# Editing a nanobody against a DUF924-domain protein

The target is a DUF924-domain-containing protein from Penicillium subrubescens.

Target sequence: MAPKTYKDVLDFWFGAKSSRDYLRPKPFWYGSPADDKYVRKHLSECYEAARDGTLDHWRVRGKGEGALTLILLLDQVPRNIFRDTPEAYATDSKAVSVSRYAIERDSL

Starting nanobody, numbered sequentially like the target: EVQLVESGGGLVQPGGSLRLSCAASGYTSSISIMGWYRQAPGKGREFVAAILFAPFTNYADSVKGRFTISRDNSKNTVYLQMNSLRAEDTAVYYCAAIVFGRGMYMYWGQGTQVTVSS

Here is the predicted structure of the unmutated complex.
């Protein structure tokens, strides 16, 4: 099932908090073509929503989790789904803006 | 370039405590997972603990309740408080970081020796 909330995105990327592999490296992070297709299938809609501003309210949700998820979607996810293209970096400046906002609020 | 420098290792008796530190540099505004792995003689490197930001942590089962990972973002430093140390905790402890926007690669420190011996 495709992720719908910032918590779903975090669970997809980092694993469930109860899992033994939570916060540990995931093979799909490192990008065979099958892994990048897997990330694209699950996160493309969320990436597009983050890019287009419809998830901007996440930057204040949770105790930093929403901001973290936006940064993941804007910084890391495009590097997976648009590997080796200029599009991989298209949202870098927005990711920096979210990071600065979260740091100024002491959320991260 | 991302650099990780560990300190705090040493010789300690069973039941004792040590606190490891790892200072990170080469990124200041990027999100990272920081953690500790260890390698005993003749064995592979194994996971010990990881932190994204408090309270989001994970621990290997063998260290739960004895080890605590924490980080100070103002110093870009991660810590491992190791209590109730046992002989089987003897290993080289490696700091690790996975930095967003850097390909999710695992960056490693040089390691610090922890020896638990009576």
């Amino acid at each position: 099932m495709a992720p719908k909330t910032y918590k779903d995105v975090l669970d997809f990327w980092f694993g469930a908090k109860s899992s033994r592999d939570y916060l540990r490296p995931k093979p799909f992070w490192y990008g065979s073509p099958a892994d990048d297709k897997y990330v694209r299938k699950h996160l493309s809609e969320c990436y597009e929503a983050a890019r287009d501003g419809t998830l901007d309210h996440w930057r204040v949700r949770g105790k930093g989790e929403g901001a973290l998820t936006l940064i993941l979607l804007l910084d890391q996810v495009p590097r997976n789904i648009f590997r080796d293209t200029p599009e991989a970096y298209a949202t870098d400046s927005k990711a920096v803006s979210v990071s600065r906002y979260a740091i100024e609020r002491d959320s991260l | 370039e991302v650099q990780l420098v560990e300190s705090g290792g040493g010789l300690v008796q069973p039941g004792g405590s040590l606190r490891l530190s790892c200072a990170a540099s080469g990124y200041t505004s990027s999100i990272s997972i920081m953690g500790w792995y260890r390698q005993a003689p003749g064995k592979g490197r194994e996971f010990v603990a990881a932190i994204l930001f408090a309270p989001f942590t994970n621990y290997a089962d063998s260290v739960k309740g004895r080890f605590t990972i924490s980080r100070d973002n103002s110093k870009n430093t991660v810590y491992l408080q190791m209590n109730s140390l046992r002989a089987e905790d003897t290993a080289v402890y490696y700091c690790a970081a996975i930095v967003f926007g850097r390909g999710m690669y695992m960056y490693w420190g040089q390691g610090t020796q922890v020896t638990v011996s009576s």

All structures and outcomes here are computed by a structural model, so they are plausible predictions that no measurement has checked.

## Tyr105→Arg

What happens when Tyr105, in the binder's CDR3, becomes a positively charged arginine? The variant ranks about the same as its parent, the starting design, and the edit is not kept. The tyrosine only grazes the target's Tyr30, and the arginine finds no lasting partner, so little seems to be lost or gained.

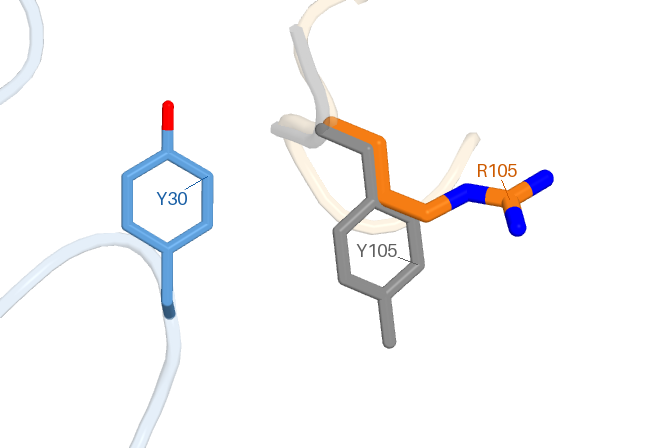
Tyr105→Arg beside the target's Tyr30, with the old side chain in gray, the new one in orange and target residues in blue. Each close-up shows one of several predicted models, with close polar atoms joined by dashes; the text counts only contacts that most of the models share.

## Ile51→Thr

How does a smaller, polar threonine fare in place of Ile51 in CDR2? It ranks worse, and the parent stands. Both residues just brush the target's Leu23, and the binder's Phe56 even gains contact with the target's Tyr22, so the contacts do not explain the drop. Isoleucine here commonly faces a nanobody's core, and threonine may support the loop less well.

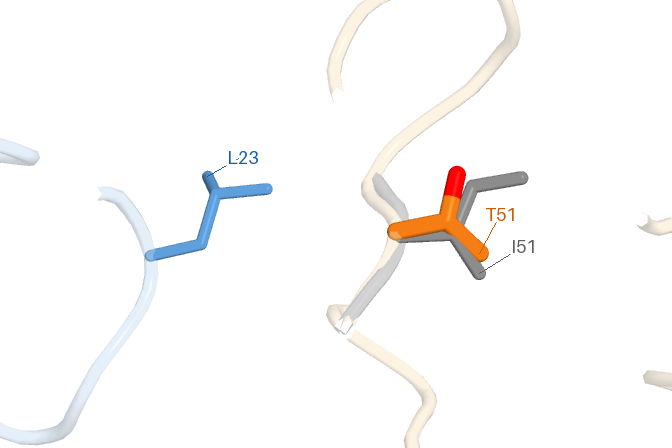
Ile51→Thr with the target's Leu23.

## Phe100→Ile

What does exchanging the ring of CDR3's Phe100 for a branched isoleucine do? The ranking hardly moves, and the parent stays. Phenylalanine lies against the target's Phe14, Leu68 and Leu72, while isoleucine reaches only Phe14. The binder's Ile33 also loses the target's Trp29, and its Leu52 loses Phe14. In this pose, a smaller hydrophobic side chain apparently suffices despite the thinner contact.

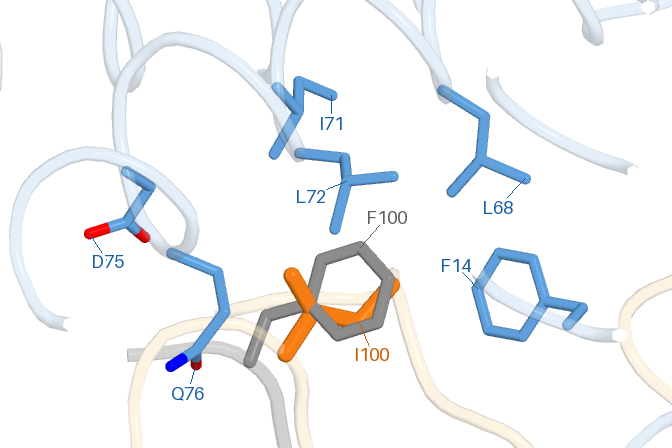
Ile100 in place of Phe100, among the target's Phe14, Leu68, Ile71, Leu72, Asp75 and Gln76.

## Tyr105→Glu

How does a negative charge fare at the binder's position 105? This variant ranks level with the parent and is not carried forward. Glutamate gives up the faint touch on the target's Tyr30 without replacing it, and the binder's Ile33 slips off the target's Trp29. Neither charge finds a steady partner from this position.

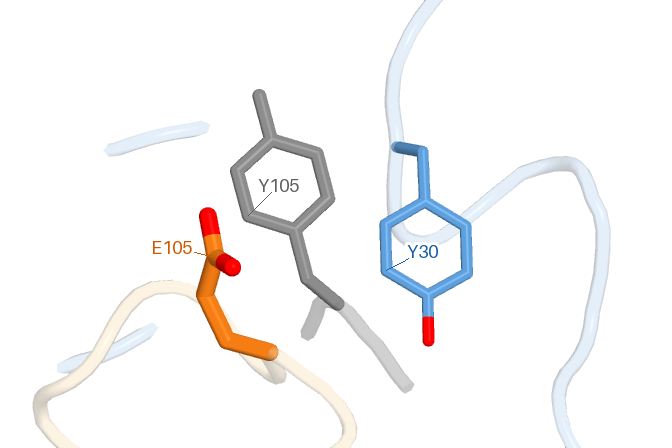
Tyr105→Glu next to the target's Tyr30.

## Ile31→Leu

What follows when CDR1's Ile31 becomes its isomer, leucine? The result ranks worse, so isoleucine stays. It rests on the target's helical residues Leu68 and Ile71, whereas leucine keeps only Ile71. The two are equally large and similarly hydrophobic, which suggests that branching close to the backbone fits this surface better.

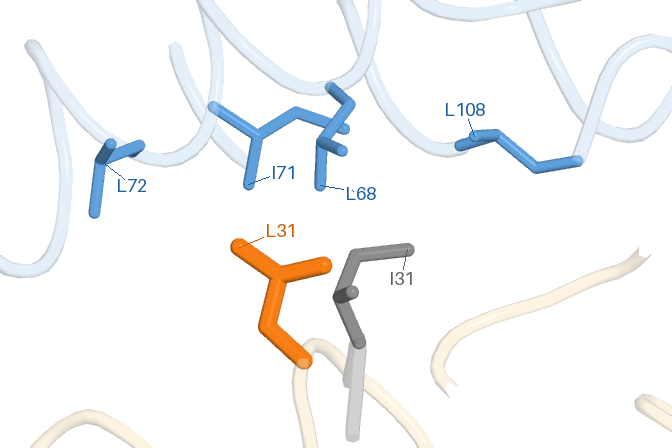
Ile31→Leu with the target's Leu68, Ile71, Leu72 and Leu108.

## Gly103→Arg

Suppose Gly103 in CDR3 becomes a long, charged arginine: how does the design respond? It ranks better and becomes the new parent. Glycine only skims the target's Trp29, Tyr30 and Gln76. Arginine hydrogen-bonds to the backbone of Tyr30 and lies along both Tyr30 and Arg83. Those contacts seem to outweigh the like charge of Arg83 nearby.

The pose shifts too. The binder's framework Tyr37 now hydrogen-bonds to the backbone of the target's Leu23 and leans on Arg24. The binder's Ile33 leaves the target's Leu23 and Trp29 for Leu68, which the binder's Ile31 releases. The gain may owe something to this whole reseating.

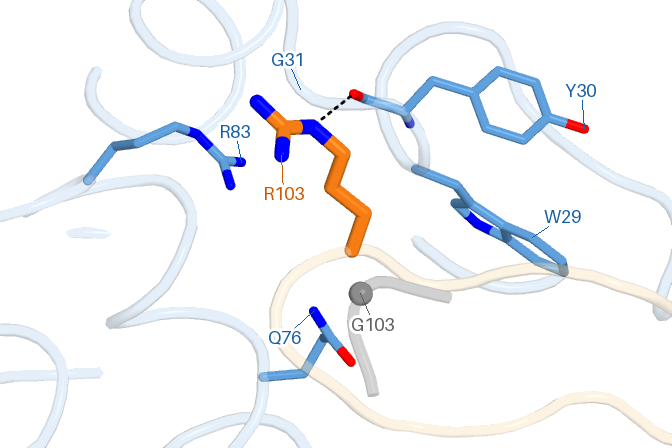
Gly103→Arg among the target's Trp29, Tyr30, Gly31, Gln76 and Arg83.

## Ile98→Leu

With Arg103 in place, what does leucine do at CDR3's Ile98? It ranks worse than the parent and is dropped. Isoleucine sits against the target's Leu23 and Trp29, while leucine keeps Trp29 but trades Leu23 for Pro25. The pose shifts, with the binder's Ile33 returning to its earlier partners and its Tyr37 losing the target's Leu23 and Arg24. Isoleucine's shape probably helps hold the parent's arrangement.

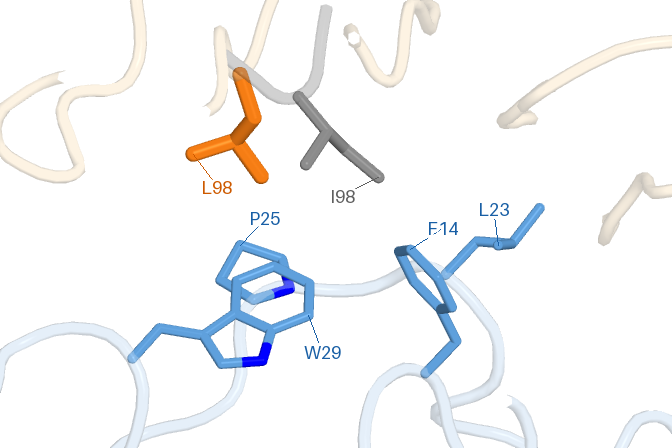
Ile98→Leu with the target's Phe14, Leu23, Pro25 and Trp29.

## Pro55→Arg

How does arginine compare with Pro55 in CDR2? The variant ranks far worse, and proline remains. Both touch the target's Asp106, but arginine forms no salt bridge with it. The binder's Phe53 swaps the target's Ala67 for Leu68, and its Tyr37 loses Arg24. These changes hardly account for so large a fall; perhaps proline's rigid ring is needed to shape the loop.

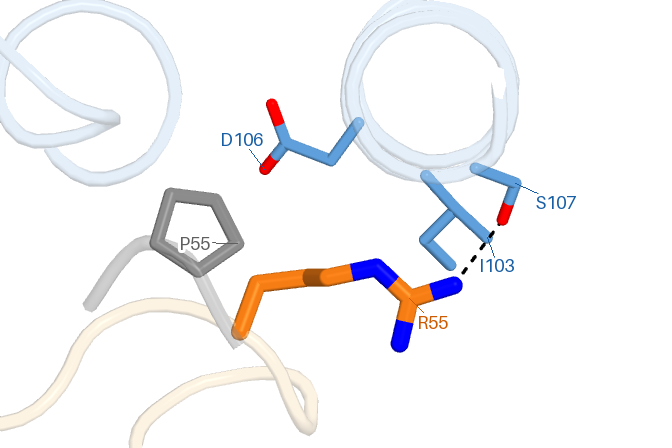
Pro55→Arg near the target's Ile103, Asp106 and Ser107, with the old binder laid onto the new pose.

## Phe100→Tyr

What difference does a hydroxyl on the binder's Phe100 make? The design ranks far worse, and the edit is discarded. In the current parent, phenylalanine nestles against the target's Ile71, Leu72 and Gln76. Tyrosine keeps Gln76 but leaves the other two for Trp13 and Phe14, hydrogen-bonding to Trp13. The pose shifts, and the binder's Tyr37 loses its hold.

Isoleucine was tolerated here in the earlier parent, so the likely trouble is the added length and polarity. A new hydrogen bond need not repay the hydrophobic fit it disturbs.

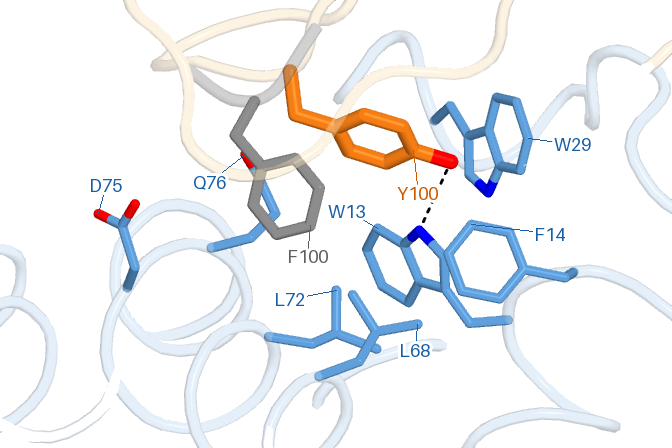
Phe100→Tyr with the target's Trp13, Phe14, Trp29, Leu68, Leu72, Asp75 and Gln76.

## Gly101→Ala

What comes of adding a methyl group at Gly101 in CDR3? Alanine ranks worse, leaving the parent unchanged. Glycine's backbone hydrogen-bonds to the target's Gln76, whereas alanine makes no stable contact. The pose moves, again separating the binder's Tyr37 from the target's Leu23 and Arg24. Glycine can adopt backbone angles that other residues resist, and this loop may depend on that freedom.

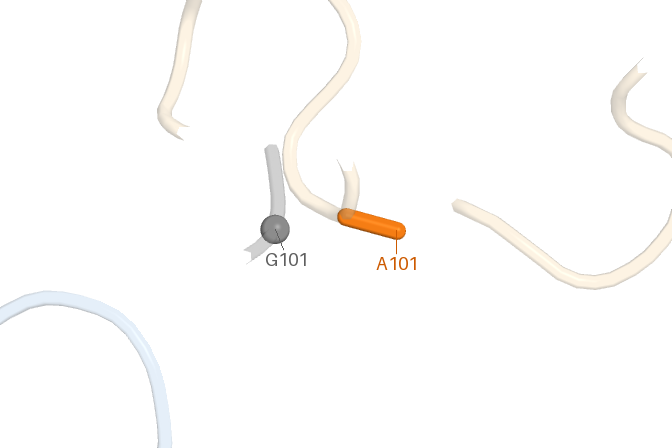
Gly101→Ala, with the old binder laid onto the new pose and no target residue close enough to draw.

## Phe56→Ser

How does the design respond to a small, polar serine at CDR2's Phe56? It ranks far worse, and phenylalanine is retained. The ring covers the target's Gly64, Glu65 and Leu68. Serine preserves a backbone-to-backbone hydrogen bond with the target's Lys63 and adds a bond to Glu65, but leaves that surface uncovered. Farther off, the binder's Pro55 loses the target's Asp106, and its Phe100 and Gly101 lose Gln76. The ring's bulk appears to steady much of the interface.

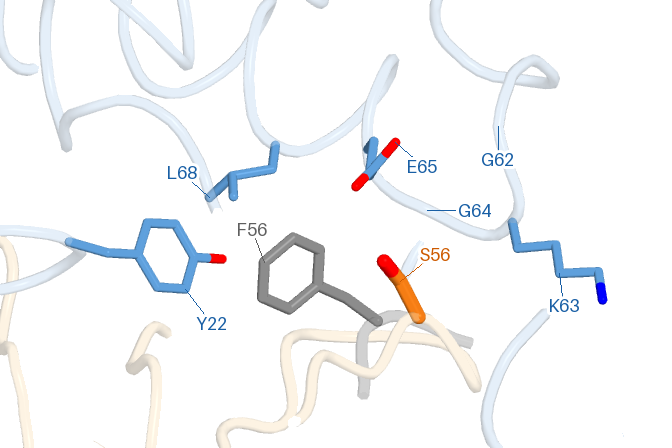
Phe56→Ser with the target's Tyr22, Gly62, Lys63, Gly64, Glu65 and Leu68.

## Arg102→Tyr

What if an uncharged, aromatic tyrosine replaces Arg102 in CDR3? This variant ranks worse and is set aside. Arginine forms a salt bridge with the target's Asp84 and a backbone hydrogen bond to Arg83, both in a loop. Tyrosine makes neither and merely grazes the target's Gln76, while the binder's Phe53 loses the target's Ala67 and Ala102. Losing the charge pair is a plausible cause.

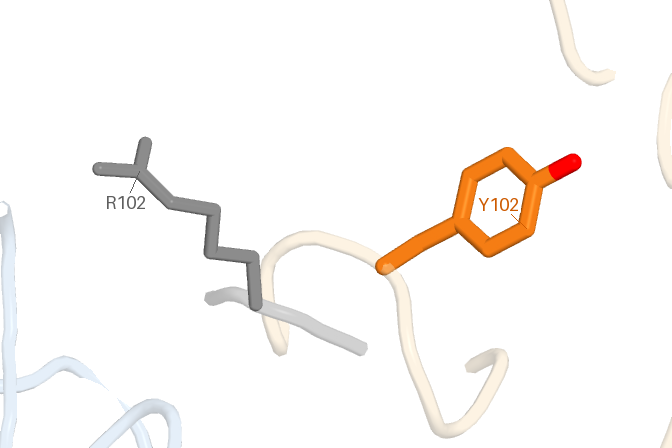
Arg102→Tyr, with the old binder laid onto the new pose and no target residue near enough to draw.

## Phe56→Thr

How does threonine, branched and a methyl group larger than serine, fare at the binder's position 56? It ranks far worse than the parent, which keeps Phe56. Threonine has only a glancing contact with the target's Glu65, losing the ring's coverage and the backbone bond to Lys63. The pose also shifts. Serine kept that bond and still fell far, so the missing ring is the likelier common cause.

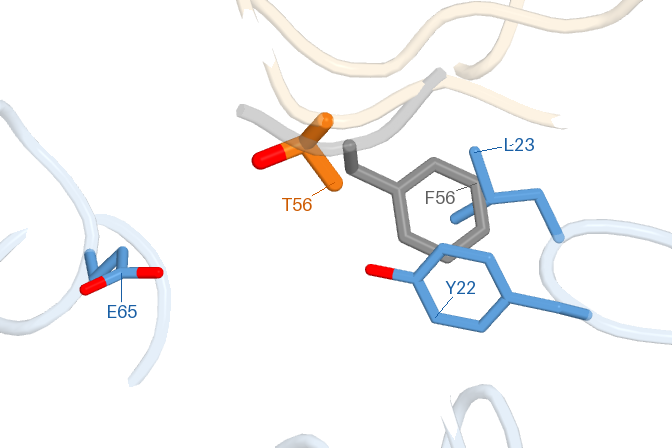
Phe56→Thr with the target's Tyr22, Leu23 and Glu65, the old binder laid onto the new pose.

## Ile98→Lys

What does a flexible, charged lysine do in place of the binder's Ile98? The variant ranks worse and goes no further. Lysine stays against the target's Trp29 but leaves Leu23 for Tyr30, with no salt bridge to satisfy its charge. As with leucine, the pose shifts and the binder's Tyr37 comes away, suggesting a problem of shape as well as any cost of charge.

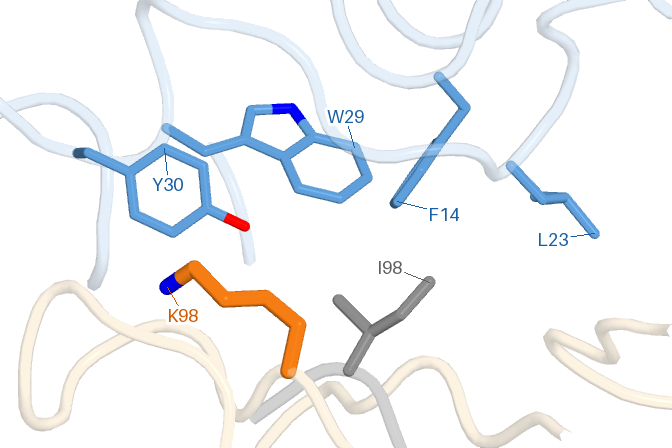
Ile98→Lys with the target's Phe14, Leu23, Trp29 and Tyr30.

## Tyr105→Ser

How does serine fare at the binder's Tyr105? It ranks better, and this variant becomes the parent. In the Arg103 design, the tyrosine leans on the target's Tyr30, while serine has no persistent target contact, so the contacts alone do not explain the gain.

A small residue might leave Arg103 more room to engage Tyr30. However, arginine and glutamate were tried at 105 only before Arg103 arrived, so the effect of size cannot be separated from that of the changed parent.

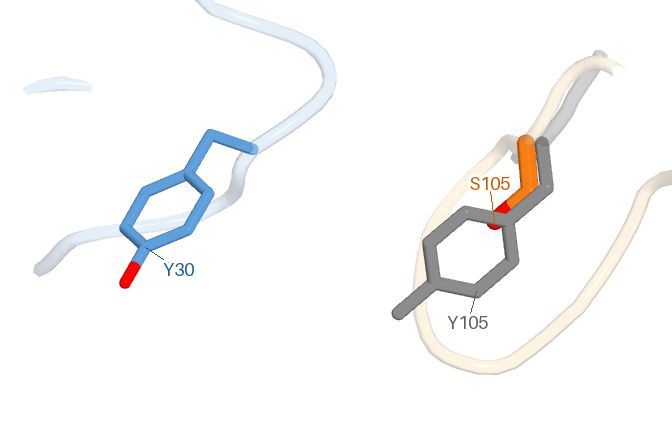
Tyr105→Ser beside the target's Tyr30.

## Ile98→Phe

With Arg103 and Ser105 both present, what does an aromatic ring do at the binder's position 98? Phenylalanine ranks worse, and isoleucine stays. The ring meets the target's Trp29 and Tyr30 instead of Leu23 and Trp29, and the binder takes a different pose. Every replacement tried here loses Leu23 and moves the binder, which points to a specific fit for isoleucine.

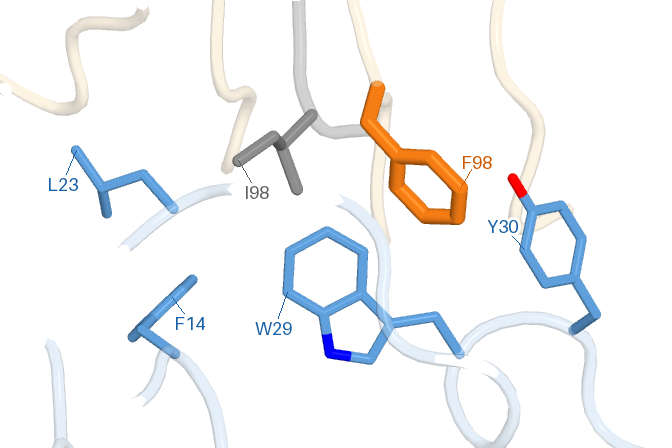
Ile98→Phe with the target's Phe14, Leu23, Trp29 and Tyr30.

## What this target wants from a binder

The best design carries Gly103→Arg and Tyr105→Ser, and it ranks far better than the start, with a confidently predicted interface.

Final sequence: EVQLVESGGGLVQPGGSLRLSCAASGYTSSISIMGWYRQAPGKGREFVAAILFAPFTNYADSVKGRFTISRDNSKNTVYLQMNSLRAEDTAVYYCAAIVFGRRMSMYWGQGTQVTVSS

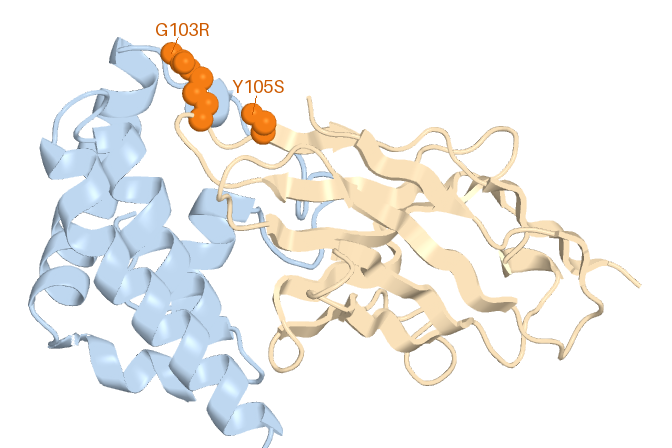
The final complex, with the target in pale blue, the binder in pale orange and the side chains that differ from the start as orange spheres.

The predictions favor well-fitted hydrophobic side chains over the target's helices. The binder's Phe56 covers Gly64, Glu65 and Leu68, and its Ile31 meets Ile71. Its Phe100 lies against Ile71, Leu72, Asp75 and Gln76, although isoleucine served about as well in the starting pose. The binder's Ile98 spans the target's Leu23 and Trp29. Its Ile33, Phe53 and Met104 extend this hydrophobic surface but were never edited.

Among the polar contacts, the predictions favor arginine at binder position 102, paired with the target's Asp84, and at 103, bonded to the backbone of the target's Tyr30. The binder's Tyr37 bonds to the backbone of the target's Leu23, a contact missing from several lower-ranked variants. Gly101, Pro55 and Ile51 appear to support the binder's loops, and serine is preferred over tyrosine at 105 once Arg103 is present.

The predictions argue most strongly against small polar residues at binder position 56, tyrosine at 100 and arginine at 55. They also disfavor leucine for isoleucine at 31 or 98, where even a swap of equal size changes the modelled fit.